The target is the catalytic domain-containing protein of a homotrimeric ring hydroxylase from Pseudomonadota.

Target sequence: MGNKIGWDHKSKWTIGNAEWKSTVRNVFRNPDRITRDGSRFVYEKTLPRTVGRTPEGEALTKVRVVVESNGDLVTAFPQSVFRDVKTTDLIL

Starting binder sequence: SSSEDDEEEIEKIGKGHMKIIKKQFKELKKEIKEEVKGSGSEESREELKELEEQFEKEEKEMAEVFKKIAKKFNKFLSSDDDSKDDD

Here is the predicted structure of the unmutated complex.
Amino acid sequence: MGNKIGWDHKSKWTIGNAEWKSTVRNVFRNPDRITRDGSRFVYEKTLPRTVGRTPEGEALTKVRVVVESNGDLVTAFPQSVFRDVKTTDLIL
Amino acid sequence: SSSEDDEEEIEKIGKGHMKIIKKQFKELKKEIKEEVKGSGSEESREELKELEEQFEKEEKEMAEVFKKIAKKFNKFLSSDDDSKDDD
């Protein structure tokens, strides 16, 4: 089962530099889900193609983009699963 | 960077974000309604009403926040017109 379920902070982009910005743009503009993490907002989307891999070689099609409430980008990376959150974190 | 196209795009992005939030709230309401059916209490029905009022209030504030985020983040997304080779 692996030691860390839902955690893939070691994931790496497999698309080039010119493509990762446009991918982040796509996720931010048309996310599947938006959640709160304190003062931050987390935008997530499942894409129709592989954009990254885990160190174990697992293909990743999901992307997480984290922004501050003022709009600054905090981080963006491919992921294996969406955040595990309560429904109230989706709104409040 | 042109003013009119940027503003239209920013509003479109912010409206899209709010559409997702409304969809997520609709799912939350459905879950609460199922709990109300299970317990059937008047307190639960009042709780649902208060939640709906709170969301309506938060909806306005969130719309402004997402528009502000889109405005600032869109500048990052538009940086240096990556349509060309960069240094």
């Amino acid at each position: 089962m692996g030691n860390k379920i839902g955690w893939d902070h070691k994931s790496k982009w497999t698309i080039g530099n010119a493509e990762w910005k446009s991918t982040v743009r796509n996720v931010f503009r048309n996310p599947d889900r938006i959640t709160r993490d304190g003062s931050r907002f987390v935008y997530e989307k499942t894409l129709p193609r592989t954009v990254g891999r885990t160190p174990e070689g697992e293909a990743l099609t999901k992307v997480r983009v984290v922004v501050e409430s003022n709009g600054d980008l905090v981080t963006a990376f491919p992921q294996s699963v969406f955040r595990d959150v309560k429904t109230t974190d989706l709104i409040l | 960077s042109s003013s009119e196209d940027d503003e239209e795009e920013i509003e479109k992005i912010g409206k899209g974000h709010m559409k997702i939030i409304k969809k997520q709230f609709k799912e939350l309401k459905k879950e609460i309604k199922e709990e109300v059916k299970g317990s059937g209490s008047e307190e639960s029905r009042e709780e649902l009403k208060e939640l709906e009022e709170q969301f309506e209030k938060e909806e306005k504030e969130m719309a402004e926040v997402f528009k502000k985020i889109a405005k600032k983040f869109n500048k990052f997304l538009s940086s240096d017109d990556d349509s060309k080779d960069d240094d």

All structures and binding effects described here are computed, not measured.

The first step makes the binder swaps His17Leu, Phe25Gln and Ala70Lys. In helix 1, His17 hydrogen-bonds to the target's Tyr43 and Phe28 backbone, and Phe25 rests against target Ile91. Ala70, in helix 2, touches target Phe28. The model says these swaps greatly weaken the interface, so the starting design remains the baseline. The variant cannot be placed reliably on the target. Lost histidine hydrogen bonds or a long, charged lysine beside Phe28 could be responsible.

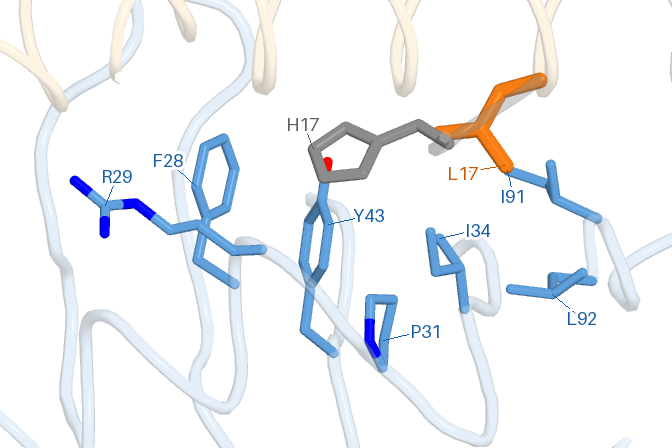
His17Leu near target Phe28, Pro31, Ile34 and Tyr43, with the old side chain gray, the new one orange and target residues blue. Throughout, dashed lines are the polar contacts of just the one model drawn; the text goes by what most predictions agree on, which may be fewer bonds.

The next step combines Ala70Val, Lys72Tyr and Leu77Tyr in helix 2. Ala70 touches target Phe28, Lys72 forms a salt bridge with target Asp72, and Leu77 meets target Arg25 and Phe28. The variant is predicted to bind about as tightly as the baseline and is not kept. Val70 still touches Phe28, Tyr72 lies against target Asn70 and Gly71, and Tyr77 reaches target Lys21 and Leu73. The new packing may offset the lost salt bridge.

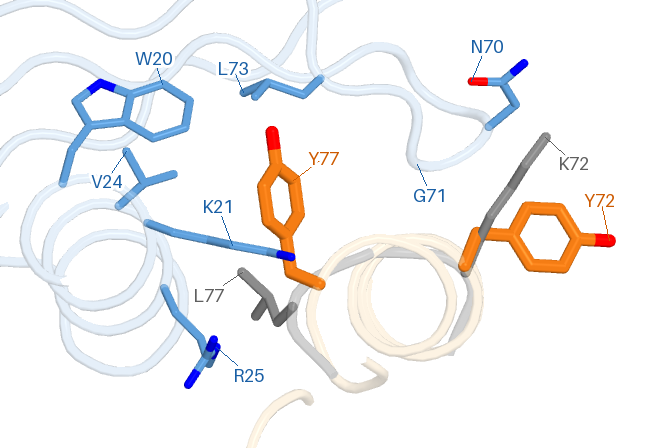
Leu77Tyr and Lys72Tyr with target Lys21, Arg25, Asn70, Gly71 and Leu73.

Gly16Asn, Phe25Tyr and Ser78Asn follow. Gly16 in helix 1 and Ser78 in helix 2 have no steady contacts, while Phe25 touches target Ile91. With these swaps, the binder appears in the model to bind more tightly, and it becomes the baseline. Asn16 hydrogen-bonds to the target's Asn30 and Arg29 backbone, Tyr25 stays on Ile91, and Asn78 grazes target Arg25. An amide reaching polar groups that glycine could not is the likeliest explanation, although no variant isolates it.

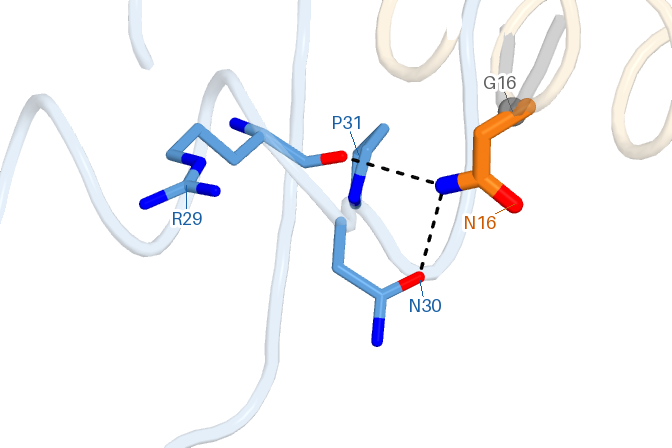
Gly16Asn beside target Arg29, Asn30 and Pro31.

Another step introduces Leu28Val, Lys72Glu and Phe76Tyr. The binder's Leu28, in helix 1, touches target Thr87 and Ile91. Lys72 pairs with target Asp72, and Phe76, in helix 2, lies against target Lys21. The calculation suggests essentially unchanged binding, and the baseline stands. Val28 keeps its partners and adds target Leu90, while Tyr76 shifts to target Leu73. Glu72 loses the salt bridge, which again looks dispensable.

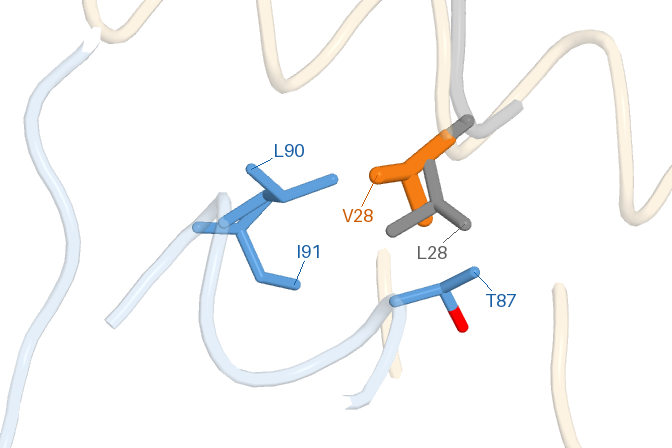
Leu28Val with target Thr87, Leu90 and Ile91.

Leu51Val, Phe73Leu and Phe76Trp all alter helix 2. Leu51 touches target Ile91, Phe76 touches target Lys21, and Phe73 occupies a hydrophobic patch formed by target Val24, Phe28, Val65, Val67 and Leu73. Introducing the swaps leaves predicted affinity about the same, and they are dropped. Val51 only brushes Ile91, and the binder's new Leu73 retains just Phe28 and Val67. Trp76 reaches target Trp20 and Leu73, so its larger ring may compensate for the smaller side chains.

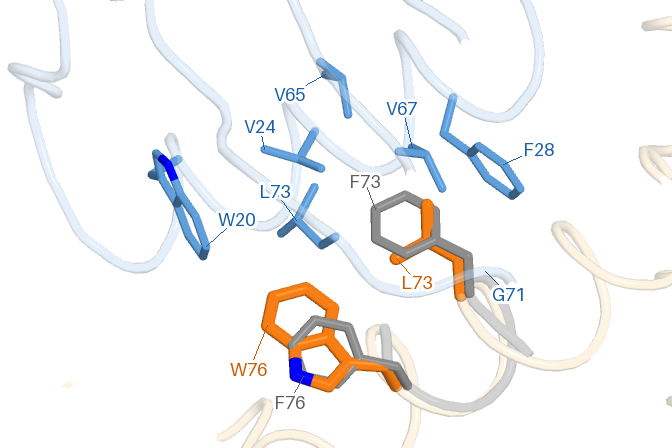
Phe73Leu and Phe76Trp with target Trp20, Val24, Phe28, Val67 and Leu73.

The following step joins Phe73Leu to Tyr25Phe and Lys72Arg. Phe73 sits in the hydrophobic patch, Tyr25 on target Ile91 and Lys72 opposite target Asp72. The target is expected to find this variant an equivalent partner, so the baseline is unchanged. Phe25 keeps Ile91, Arg72 keeps the salt bridge, and the new leucine touches target Phe28 and Leu73. Neither the hydroxyl at binder position 25 nor the ring at 73 seems essential.

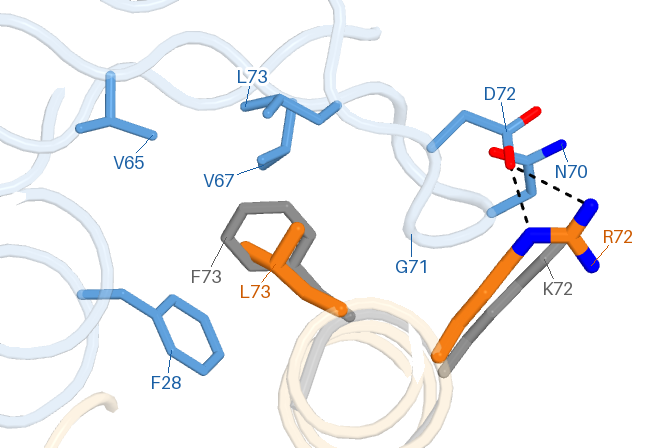
Phe73Leu and Lys72Arg with target Phe28, Gly71, Asp72 and Leu73.

Next come Ile13Lys, Ile20Leu and Met62Gln. In helix 1, Ile13 touches target Phe28 and Arg29, and Ile20 touches target Pro31 and Ile34. Met62, in helix 2, meets target Leu92. Modelling indicates a much weaker interface, and the swaps are discarded. Leu20 and Gln62 keep their partners, but Lys13 loses Phe28 and the binder's Asn16 loses its hydrogen bonds. A positive charge beside Arg29 may unsettle this part of helix 1.

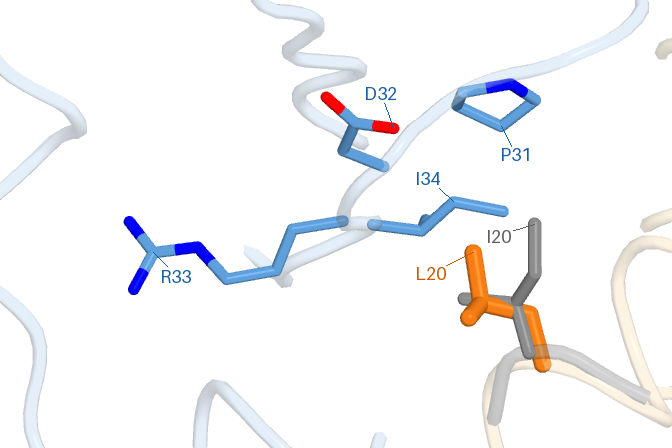
Ile20Leu with target Pro31, Asp32, Arg33 and Ile34.

A further step makes Glu58Tyr, Phe73Tyr and Phe76Ile in helix 2. Glu58 grazes target Leu92, Phe73 fills the hydrophobic patch, and Phe76 touches target Lys21. The computed complex is less tight than the baseline, which is retained. Tyr58 settles against Leu92, but Tyr73 loses target Val24 and Val65, and Ile76 has no steady contact. Isoleucine may lack the reach of a ring, and a hydroxyl may fit poorly in the nonpolar patch.

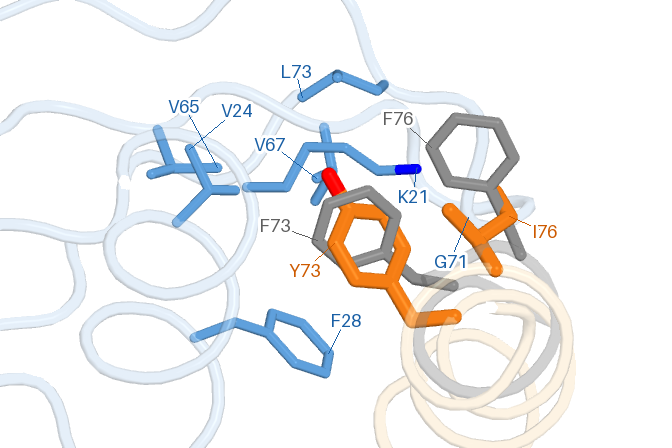
Phe73Tyr and Phe76Ile with target Lys21, Val24, Phe28, Val67 and Leu73.

His17Phe, Phe66Trp and Asn74Val are then tried together. His17 hydrogen-bonds to the target's Phe28 backbone and nestles among Pro31, Ile34 and Tyr43. In helix 2, Phe66 touches target Ile34 and Phe41, while Asn74 has no steady partner. With these swaps, predicted binding is far looser, and the baseline stays. Phe17 retains only Ile34, Trp66 moves to Tyr43, and Val74 skims target Phe28. Neither leucine nor phenylalanine can supply histidine's hydrogen bond, which could explain both results at position 17, though the bulky tryptophan may also contribute.

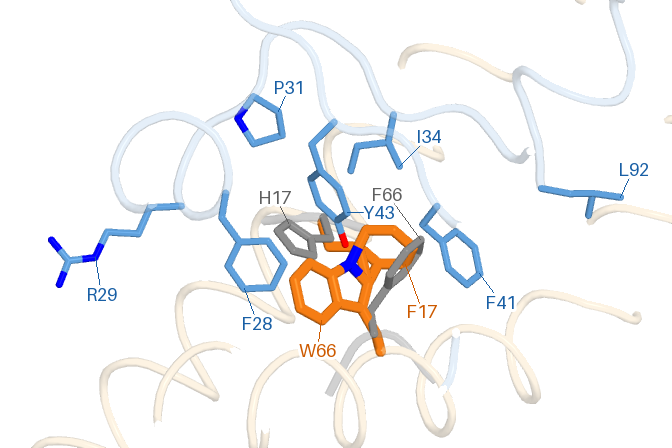
His17Phe and Phe66Trp with target Phe28, Pro31, Ile34, Phe41 and Tyr43.

The next swaps are Ile69Tyr, Phe76Asp and Asp80Ser. Ile69, in helix 2, touches target Phe28, Phe41, Ser69 and Gly71. Phe76 meets target Lys21, which Asp80 grazes from the loop after the helix. The prediction suggests much poorer binding, and nothing is carried forward. Tyr69 hydrogen-bonds to the target's Ser69 backbone and Ser80 to Lys21, but Tyr69 leaves Phe28 and Asp76 lies close to target Asp72. Charge repulsion and lost packing probably outweigh the new bonds.

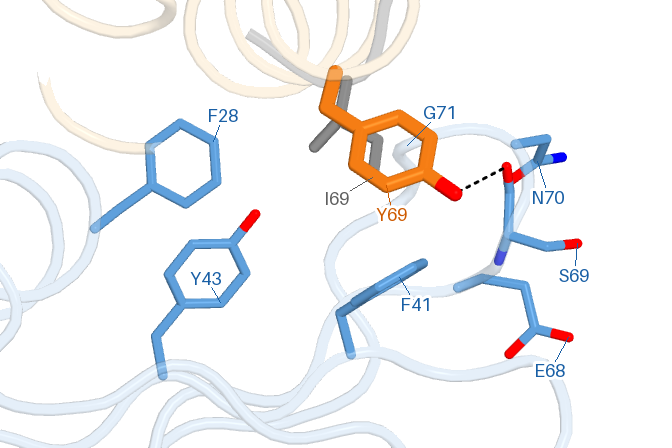
Ile69Tyr with target Phe28, Phe41, Ser69, Asn70 and Gly71.

Glu9Phe, Phe73Leu and Asn78His make up another step. Glu9, in helix 1, forms a salt bridge with target Arg29, Phe73 sits in the patch, and Asn78 brushes target Arg25. Introducing them lowers predicted affinity, leaving the baseline in place. Phe9 and His78 lie against their respective arginines, and the leucine touches target Phe28, Val67 and Leu73. Because Phe73Leu was tolerated earlier, the rings beside the arginines are the likelier cause.

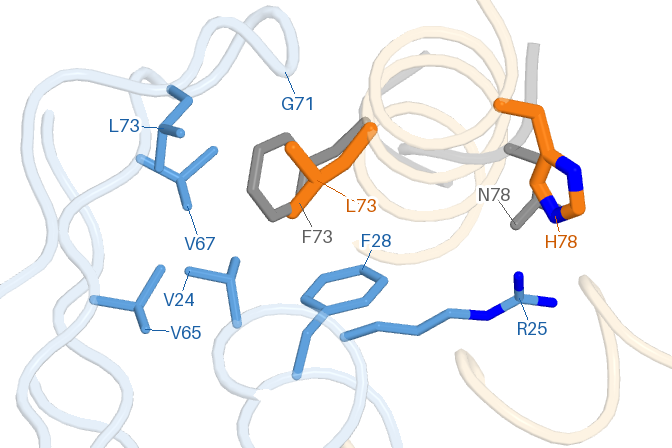
Phe73Leu and Asn78His with target Arg25, Phe28, Val67 and Leu73.

The following step makes Asn16Thr, Gln24Arg and Leu77Phe. Asn16 hydrogen-bonds to target Arg29 and Asn30, and Gln24, in helix 1, to the backbone of target Ile34 and Leu90. Leu77 touches target Lys21, Val24 and Arg25. The target is expected to find this variant a looser partner, so it is set aside. Thr16 only skims its former partners, Arg24 merely rests on Leu90, and Phe77 loses Arg25. Losing the hydrogen bonds of both amides is a plausible reason.

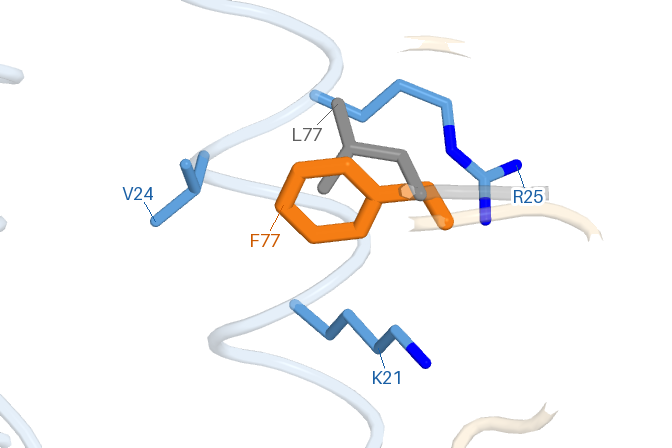
Leu77Phe with target Lys21, Val24 and Arg25.

Glu9Thr, Leu28Met and Asp81Asn come next. Glu9 pairs with target Arg29, Leu28 touches target Thr87 and Ile91, and Asp81, in the terminal loop, has no steady contact. The model leaves the interface about as strong as before, and the baseline holds. Thr9 gives up the salt bridge, Met28 adds target Thr88, and Asn81 remains free. Loss of that salt bridge alone therefore seems unlikely to explain the result with Glu9Phe.

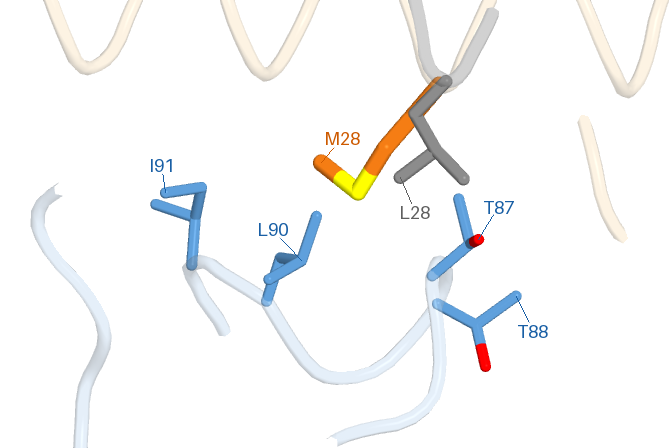
Leu28Met with target Thr87, Thr88, Leu90 and Ile91.

Another step combines Lys23Arg, Lys72Arg and Phe73Met. Lys23, in helix 1, has no steady contact, Lys72 pairs with target Asp72, and Phe73 fills the patch. This variant is predicted to bind more tightly and becomes the baseline. Arg23 has no steady partner here, Arg72 adds packing to its salt bridge, and Met73 touches target Phe28, Val67 and Leu73. Nearby, the binder's Phe76 reaches target Ile5, and its Ser79 backbone hydrogen-bonds to target Lys21. Flexible methionine may let this end of the helix settle better, but the swaps cannot be separated.

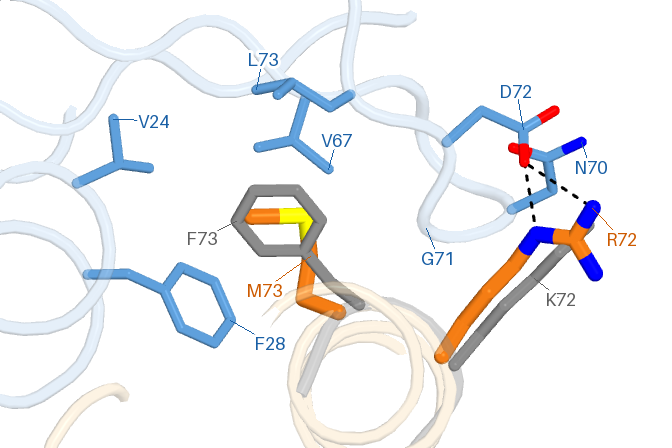
Phe73Met and Lys72Arg with target Phe28, Val67, Gly71, Asp72 and Leu73.

Gln24Val, Met62Ile and Leu77Glu follow. Gln24 hydrogen-bonds to the backbone of target Ile34 and Leu90, Met62 grazes target Ile91, and Leu77 touches target Val24, Arg25 and Phe28. With these swaps, the modelled binder appears to bind far less tightly, and they are dropped. The binder's Val24 touches target Val85 without hydrogen bonding, and Ile62 meets target Leu92. Glu77 gains a salt bridge to Arg25 but loses its hydrophobic partners, while Met73 slips off target Val67 and Leu73. The new charge pair probably cannot repay these losses.

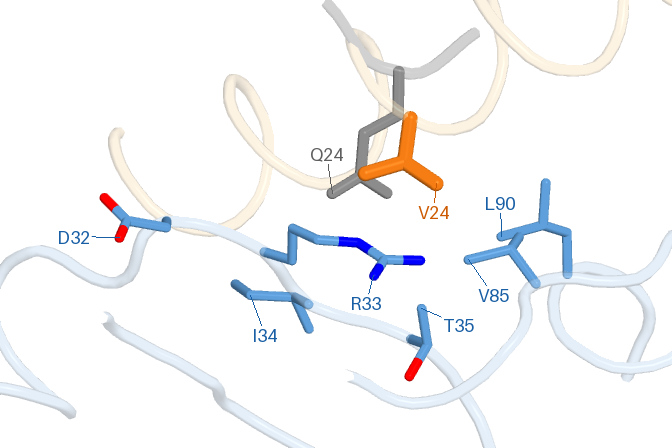
Gln24Val with target Arg33, Ile34, Val85 and Leu90.

The next step makes Ile13Thr, Phe55Trp and Glu58Val. Ile13 touches target Phe28 and Arg29, Phe55 in helix 2 has no steady contact, and Glu58 lies against target Leu92. The calculation suggests better binding, and the variant becomes the baseline. Thr13 keeps both partners, Trp55 still has none, and Val58 meets target Leu90 and Ile91. A compact nonpolar side chain may suit this hydrophobic end of the target better than glutamate, although the effect is not isolated.

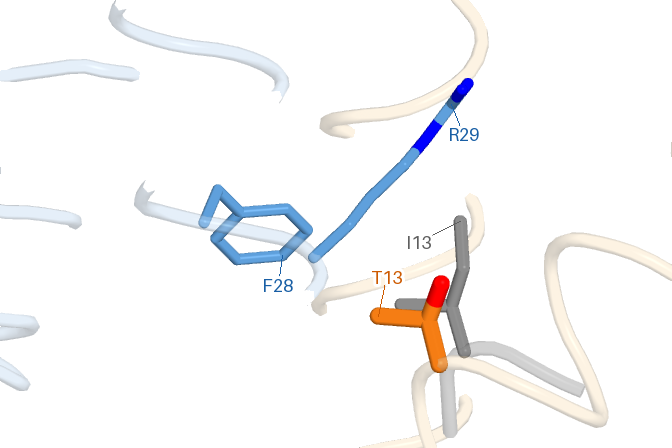
Ile13Thr with target Phe28 and Arg29.

This design is the best overall and is predicted to bind far better than the start, with a confidently modelled interface. It carries Ile13Thr, Gly16Asn, Lys23Arg, Phe25Tyr, Phe55Trp, Glu58Val, Lys72Arg, Phe73Met and Ser78Asn.

Final binder sequence: SSSEDDEEEIEKTGKNHMKIIKRQYKELKKEIKEEVKGSGSEESREELKELEEQWEKVEKEMAEVFKKIAKRMNKFLNSDDDSKDDD

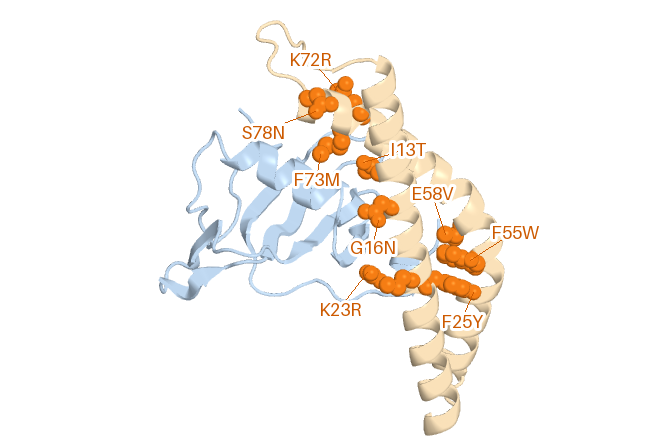
The final complex, with the target pale blue, the binder pale orange and side chains that differ from the start as orange spheres.

Since every step changes several residues, preferences at single positions remain inferences. In helix 1 of the binder, the predictions favor side chains that hydrogen-bond to the target backbone: Asn16 to Arg29, His17 to Phe28 and Gln24 to Ile34. Every variant replacing one of these fares worse. In helix 2, they favor hydrophobic cover for target Phe28, Phe41, Val67 and Leu73, supplied by binder Phe66, Ile69 and Met73, with an aromatic ring at 76 and leucine at 77. Nonpolar side chains at binder positions 28 and 58 suit the stretch from target Thr87 to Ile91, whereas the salt bridges from positions 9 and 72 appear optional. The predictions argue against lysine at binder position 13 beside target Arg29, aspartate at 76 near target Asp72, larger rings at 66 and 69, and trading hydrophobic packing for a new polar contact.